The target is the UPF0303 protein BK127_23995 from the Terrabacteria group, or possibly one domain of it.

Target sequence: MEDCTALLEQLLQEEQELQFKTFTNQMAFEIGCRIVAKAASEHKSILVDITKNGQSIFHCAMEGKTLNNAQWVKRKSNVVNQFGRSSYYMSVLLKSKQITMREWGFVDPNEYAAVGGSFPIIIEGVGVVGSVTVSGLPQEQDHQLVTSVLKEFVNTAK

Starting binder: GIRNLAVTKTGTRIEIEFTLPDGGSVYMYYNDAYDMSEDEFRAILLEIIDAFVIKAEEAEDEANQ

In silico complex, binder last:
């Protein structure tokens, strides 16, 4: 059994800190563009999708991203929608318990990927209303790209 | 900076394509344009696209040191 206690605590703290009072479609556009700009500035190629209330509001495919990357985005986003936690939190949790997504959540592993890169859109007092999802990098980097931009946006949007 | 900028609106969906200075293609879309006027959208996009150009130039300069 791998000890992941500190990392799990950190990931839950991120979910507590990165919440919104409101989340408009314009905010989704701005966040998505910042994610793409940050990836481009680091010479990284990604696919990003932001979904709210079951609808894709923003989607961007950079050079070399394909239908396969879009399928990964959907599978990561499904984890957020089903479990209300980031897909990286779920990845670390399942690793610490040495079990599979099928065993934990009784879900089809073809439709759910506990792999970092999807983060819940959380409205204070309401809960999870959508997800911000990136594919194309190692899972920790996908996750950090999303959360770093969300942190900047939450801090400047106050 | 960016090249081949194309913007197409179909219903509530805006599709954007362009090429970065390093030659990389970008395709994006935004659904639900009801909250944003065409002028507001264009202004935000240009601001962000200019940031892409600036950051790419900064990374290139650092690599040449």
């Amino acid at each position: 059994m791998e000890d992941c206690t500190a990392l799990l605590e950190q990931l839950l703290q991120e979910e507590q800190e990165l919440q919104f009072k409101t989340f408009t479609n314009q905010m989704a556009f701005e966040i998505g563009c910042r994610i793409v700009a940050k990836a481009a500035s680091e010479h990284k190629s990604i696919l990003v999708d932001i979904t709210k209330n079951g609808q894709s509001i923003f989607h961007c495919a950079m050079e070399g991203k394909t239908l396969n990357n879009a399928q990964w985005v959907k599978r990561k986003s499904n984890v957020v929608n089903q479990f209300g936690r980031s897909s990286y939190y779920m990845s670390v949790l399942l690793k610490s318990k040495q079990i599979t997504m099928r065993e934990w959540g009784f879900v089809d592993p073809n439709e759910y990927a506990a792999v970092g890169g999807s983060f819940p859109i959380i409205i204070e007092g309401v809960g999870v209303v959508g997800s911000v999802t990136v594919s194309g990098l190692p899972q920790e980097q996908d996750h950090q790209l999303v959360t770093s931009v969300l942190k900047e946006f939450v801090n400047t949007a106050k | 900076g960016i090249r081949n900028l194309a913007v197409t609106k179909t219903g509530t969906r805006i599709e954007i394509e362009f090429t970065l200075p390093d030659g990389g293609s970008v395709y994006m879309y935004y659904n639900d344009a009801y909250d944003m006027s065409e002028d507001e959208f264009r202004a935000i996009l240009l601001e962000i696209i200019d940031a892409f150009v600036i950051k790419a130039e900064e990374a290139e300069d650092e690599a040449n040191q």

Nothing here was measured in a lab: the structures are predictions, and each effect was judged by how the prediction model scored the interface.

## Mutant 1: F41A

F41A, in the binder's first helix, ranked far better than the starting design. Phe41 had rested against the target's Phe29, whereas alanine hardly reached that ring. Other binder residues made new contacts: Met36 with the target's Phe29, Ile48 with its Glu30 and Ile49 with its Cys33. Side-chain hydrogen bonds from binder Ser25, Tyr29 and Asp32 were lost.

Two aromatic rings often pack well together, but here the bulky Phe41 may have kept the rest of its helix from settling against the target. This mutant became the parent, the design on which further changes were made.

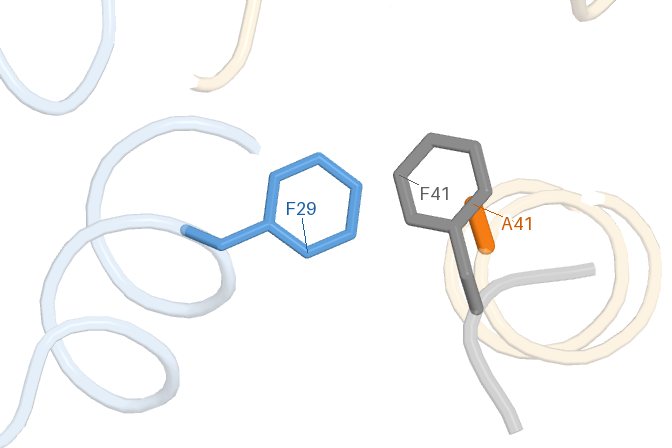
F41A beside the target's Phe29, with the old side chain in gray, the new one in orange and the target in blue. Only one of the repeated predictions is pictured each time, with dashes for its possible hydrogen bonds; the text follows the consensus of the predictions, so the two can differ.

## Mutant 2: M36V

With M36V, in a binder loop, predicted affinity was about the same, and the parent was kept. Methionine had reached both Gln26 and Phe29 of the target, while the shorter valine reached only Gln26. Binder Ile44 also came into contact with Gln26, and binder Tyr30 lost its hydrogen bond to the backbone of target Asn25. The loop's contact with Phe29 therefore seemed dispensable.

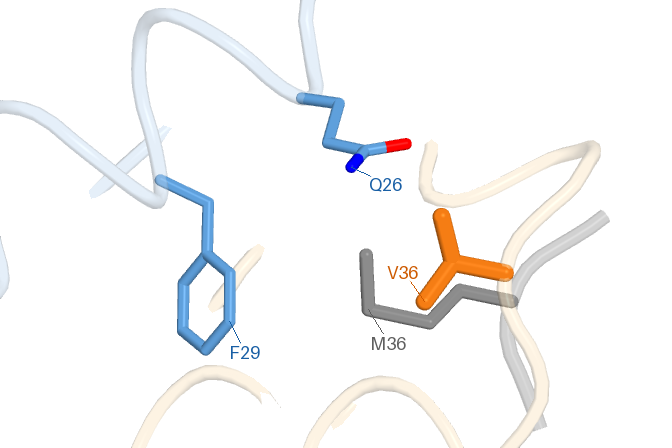
M36V with the target's Gln26 and Phe29.

## Mutant 3: V26M+Y27L

V26M+Y27L, at adjacent positions in the binder's third strand, scored far below the parent and was dropped. Val26 had only grazed the target's Cys60, Ala61 and Met62, but the longer methionine pressed against its Val36 and Met62. Leu27 kept the backbone hydrogen bond that tyrosine had made with target Ala61. Binder Ser25 regained a hydrogen bond to target Glu63, while binder Ile49 lost contact with target Val36.

Methionine may have crowded the space between the binder's helix and the target, although this mutant alone could not separate the two changes.

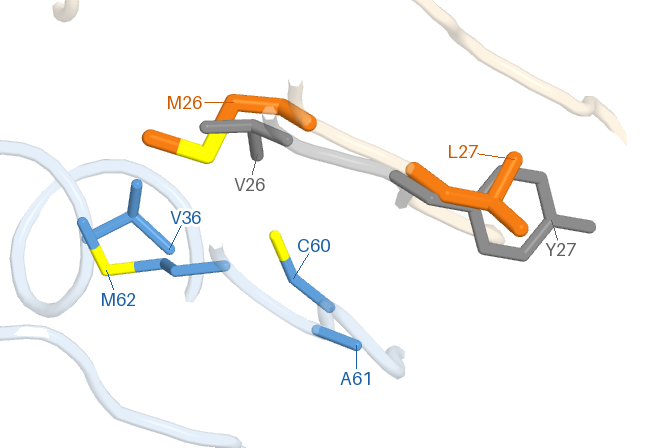
V26M+Y27L with the target's Val36, Cys60, Ala61 and Met62.

## Mutant 4: N31W

N31W, at the end of the third strand, ranked level with the parent and was not kept. Asparagine's side chain had formed a hydrogen bond to the backbone of target Ser56. Tryptophan gave that up and spread its ring over the target's Ser56, Ile57 and His59, leaving the backbone pairing with Ile57 intact. Binder Met28 also gained contact with target Cys33. Either the added packing offset the lost bond, or neither mattered much.

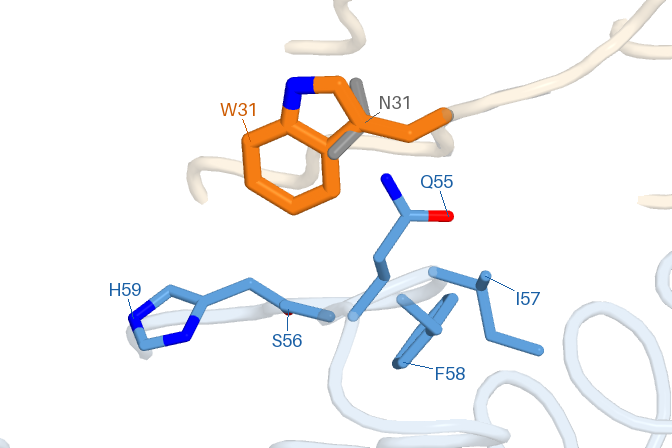
N31W alongside the target's residues from Gln55 to His59.

## Mutant 5: Y29F

Removing a hydroxyl group from the third strand with Y29F left predicted affinity essentially unchanged, so tyrosine stayed. Both rings lay against the target's His59, and both residues paired with its backbone. The hydrogen bond from binder Tyr29 to target Ser56 had already vanished with F41A, which probably left the hydroxyl with little to do.

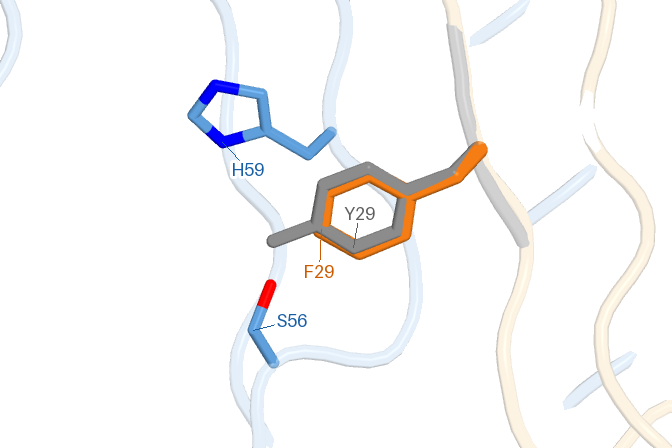
Y29F near the target's Ser56 and His59.

## Mutant 6: V26I

V26I was a poorer predicted binder than the parent, which kept its valine. Isoleucine is larger by a single carbon, and it turned this strand position's light touch on the target into packing against Met62. Methionine had made that contact too, in another mutant that ranked worse. A reasonable inference is that there was little spare room here, so extra bulk strained the fit even as it added contact.

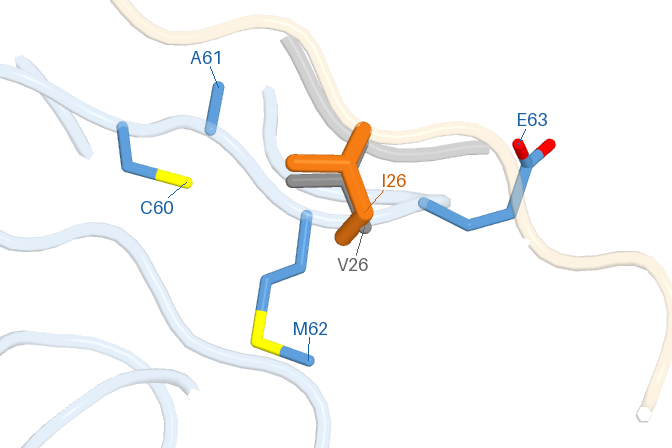
V26I with the target's Cys60, Ala61, Met62 and Glu63.

## Mutant 7: Y27F+L45F

Y27F+L45F, one change in the strand and one in the helix, scored about even with the parent, and neither was carried forward. Phe27 preserved the backbone bond with target Ala61. At position 45, leucine had leaned on the target's Phe29, while phenylalanine met its Cys33 instead. Binder Ile49 lost its contacts with target Cys33 and Val36, so the pair appeared to trade one hydrophobic contact for another without net benefit.

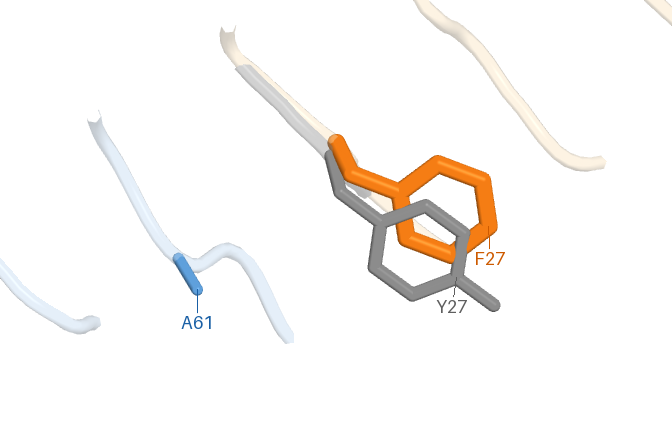
Y27F next to the target's Ala61.

## Mutant 8: L45V

L45V, at the same helix position, ranked better and became the new parent. Valine only brushed the target's Phe29, where leucine had packed against it, and binder Met28 gained contact with target Val36.

As with F41A, trimming a side chain aimed at Phe29 may have let nearby surfaces fit more closely. Size alone was not the explanation, since the larger phenylalanine had been tolerated alongside Y27F, perhaps because it lay against target Cys33 instead.

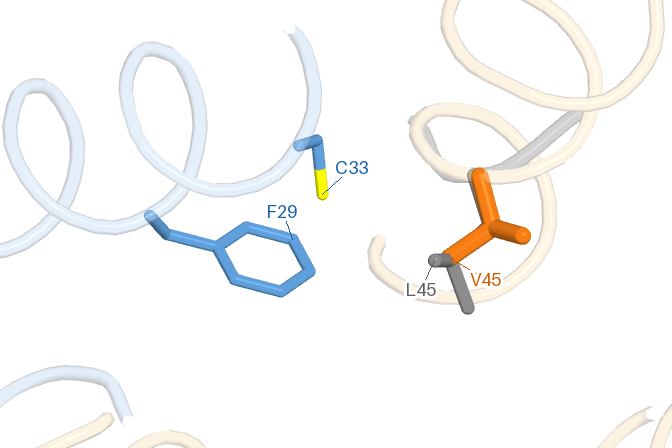
L45V with the target's Phe29 and Cys33.

## Mutant 9: E38A

E38A, early in the binder's helix, made no real difference to the ranking and was left behind. Neither glutamate nor alanine made any lasting contact with the target, so the negative charge apparently contributed little to the interface.

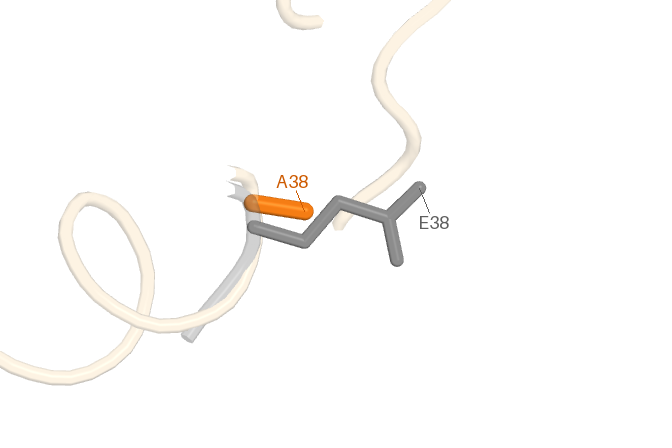
E38A, with no target residue near enough to be drawn.

## Mutant 10: S25Y

By the score, S25Y was neither superior nor inferior to the parent, and serine stayed. This third-strand residue held the target's Glu63 through its own main chain, which tyrosine could do equally well. The large ring found no packing partner on the target, and a new contact between binder Asp32 and target Ile57 brought no evident benefit.

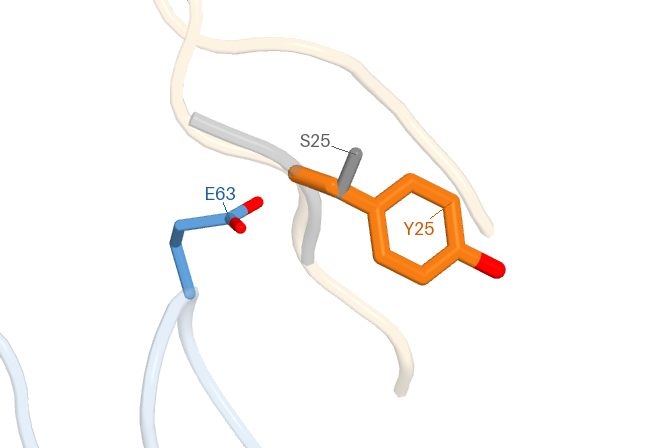
S25Y beside the target's Glu63.

## Mutant 11: I49R+E60Q

For I49R+E60Q, both in the binder's helix, predicted affinity was far lower, and the pair was discarded. Ile49 had sat against the target's Cys33 and Val36, and Glu60 had formed a hydrogen bond to its His43. Neither replacement kept a stable contact. Binder Val26, Met28 and Ile48 also lost their contacts with target Met62, Val36 and Glu30, respectively, although binder Phe52 now reached target Val36 and binder Lys55 reached target Ser41.

A charged arginine is costly to bury against a nonpolar patch, which makes I49R a plausible cause. Still, neither change was tested alone, and the lost bond to His43 may also have mattered.

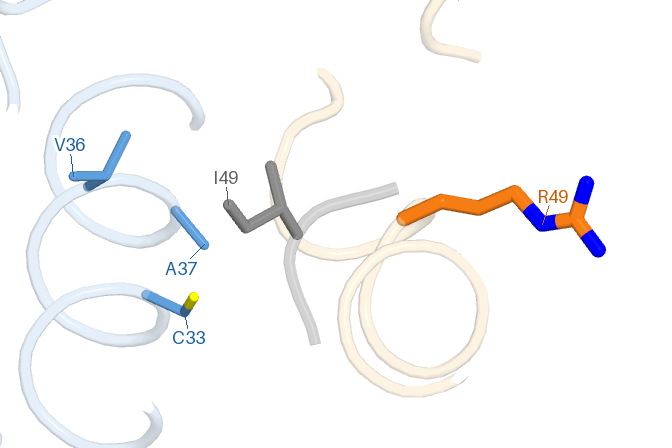
I49R with the target's Cys33, Val36 and Ala37.

## Mutant 12: Y30M+F52A

Y30M+F52A, which replaced aromatic residues in the strand and the helix, scored above the parent and took its place. Tyr30 had formed hydrogen bonds to the backbone of the target's Asn25 and Gln26 while contacting its Asn25, Phe29 and Ile57. Methionine kept only the packing against Asn25 and Phe29. Phe52 had rested on target Ala37, whereas Ala52 made a hydrogen bond from its backbone to target Ser41. Binder Asp32 gained contact with target Ile57, and binder Ile44 with target Glu30.

A flexible methionine may have fitted more easily beside Phe29, and a small alanine may have let the helix approach Ser41. The gain could not be assigned to either change alone.

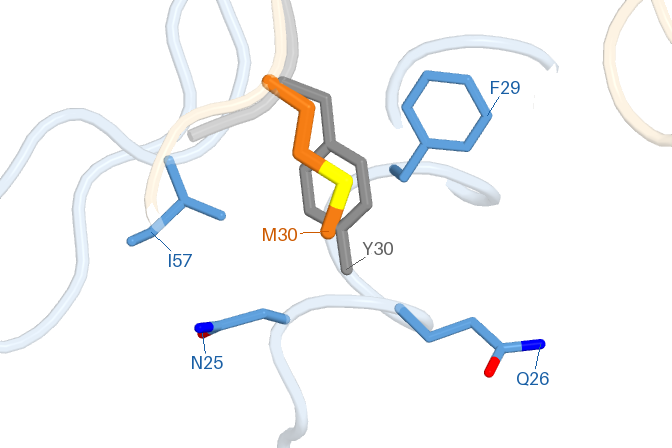
Y30M with the target's Asn25, Gln26, Phe29 and Ile57.

## Mutant 13: E38V

E38V ranked about the same as the new parent and was not adopted. Like glutamate and alanine at this helix position, valine had no consistent contact with the target. The hydrogen bond between binder Ala52 and target Ser41 disappeared without a clear penalty, suggesting that it was not the main source of the previous gain.

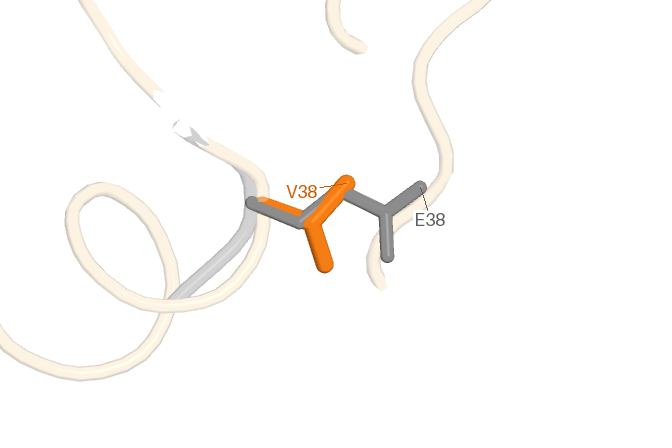
E38V, with no target residue close enough to appear.

## Mutant 14: S25K

Predicted affinity held steady with S25K, and the parent was unchanged. A lysine near the target's Glu63 might be expected to form a salt bridge, but the model showed only the main-chain hydrogen bonds that serine already made. Opposite charges on neighboring strands do not necessarily pair up.

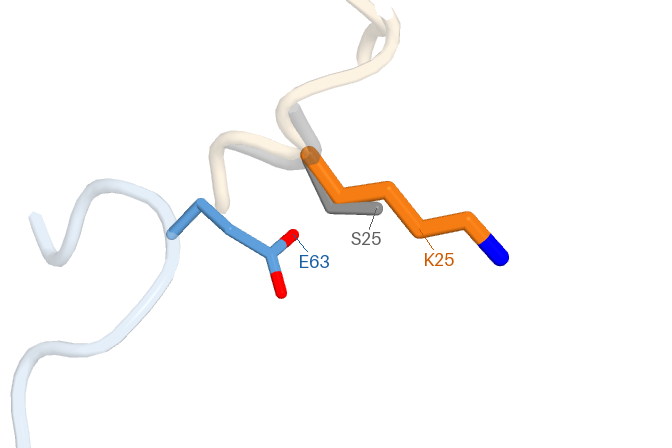
S25K next to the target's Glu63.

## Mutant 15: Y27L+Y29Q

Y27L+Y29Q, both in the third strand, scored on a par with the parent and was not kept. Leu27 still paired with the backbone of target Ala61, and Gln29 retained both the backbone bond and the packing with target His59. Binder Met28 exchanged target Val36 for Phe29, and binder Ser25 added a hydrogen bond to target Glu63.

Neither aromatic ring seemed necessary. Because Y27L was tolerated here, V26M became the likelier cause of the drop in mutant 3, though the parents differed.

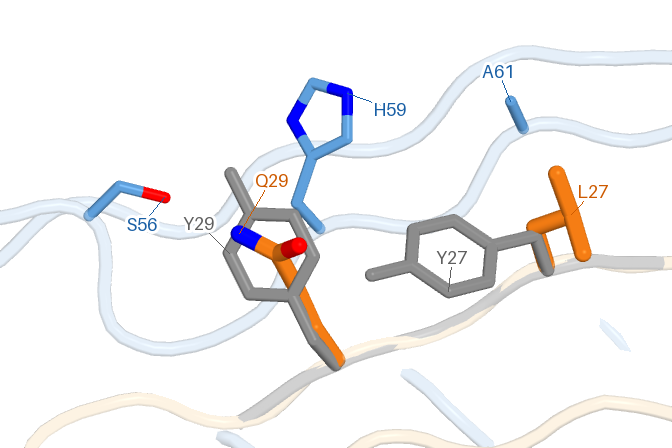
Y27L+Y29Q with the target's Ser56, His59 and Ala61.

## Mutant 16: Y29L

Y29L was about as good a predicted binder as the parent, which again stayed. Leucine lost the side-chain contact with the target's His59 but kept the backbone bond, while binder Met28 gained contact with target Phe29. Together with the phenylalanine and glutamine variants, this suggested that binder position 29 contributed mostly through its main chain.

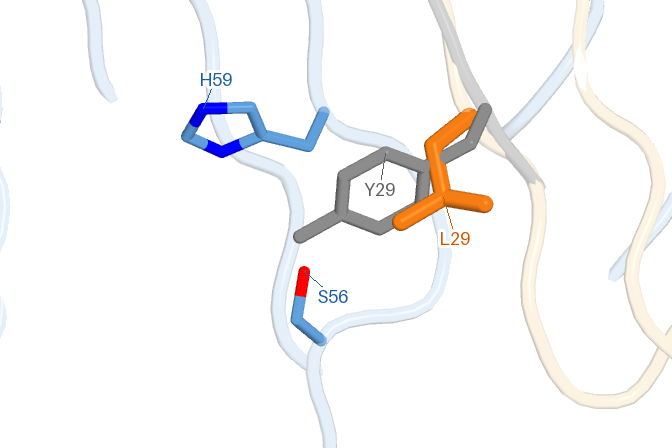
Y29L near the target's Ser56 and His59.

## Mutant 17: S25F

S25F left the ranking much as it was and was not carried forward. Phenylalanine made the same main-chain bonds to target Glu63 as serine, tyrosine and lysine had. The bond from binder Ala52 to target Ser41 was lost again, with no apparent cost.

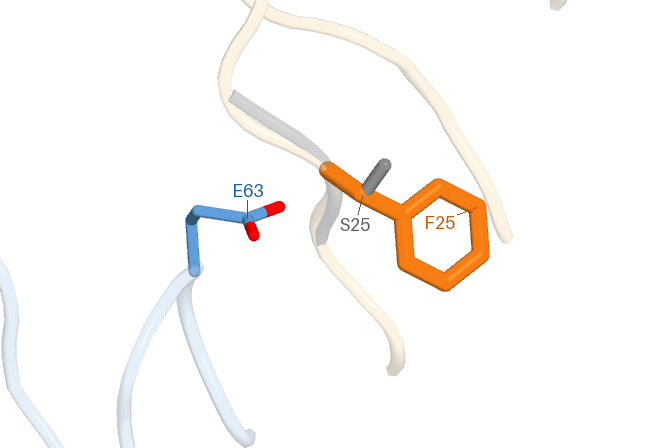
S25F beside the target's Glu63.

## What this target wants

The best design was mutant 12, which carried Y30M+F41A+L45V+F52A. It ranked far better than the start, and its interface was predicted with confidence.

Final binder: GIRNLAVTKTGTRIEIEFTLPDGGSVYMYMNDAYDMSEDEARAIVLEIIDAAVIKAEEAEDEANQ

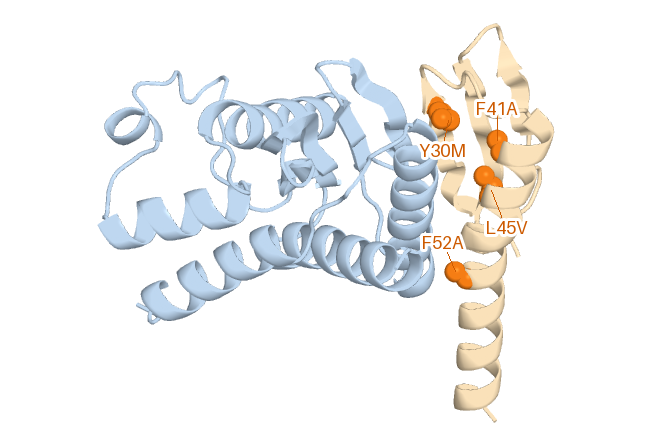
The final complex, with the target in pale blue, the binder in pale orange and the side chains that differ from the start as orange spheres.

The predictions favored a binder that paired a strand with the target's strand and laid a helix against the target's helix. Binder positions 25, 27, 29 and 31 made the backbone hydrogen bonds, to target Glu63, Ala61, His59 and Ile57, respectively. These positions accepted varied side chains, and no replacement there brought a gain.

The hydrophobic contacts appeared more selective. Binder Met28 lay against the target's Val36, Phe58 and Cys60, while binder Met30 and Ile44 helped cover its Phe29. Binder Ile48 and Ile49 met the target's helix around Cys33. Medium-sized nonpolar side chains suited these positions, and the best-ranked design surrounded them with small ones: valine at 26 and 45, alanine at 41 and, tested only together with Met30, alanine at 52.

The predictions argued against a bulky ring at binder position 41 and against enlarging Val26. They also disfavored putting arginine at 49 while giving up the bond from Glu60 to target His43. Overall, they favored keeping the strand pairing and the nonpolar patch intact, with side chains small enough to let the two helices fit together.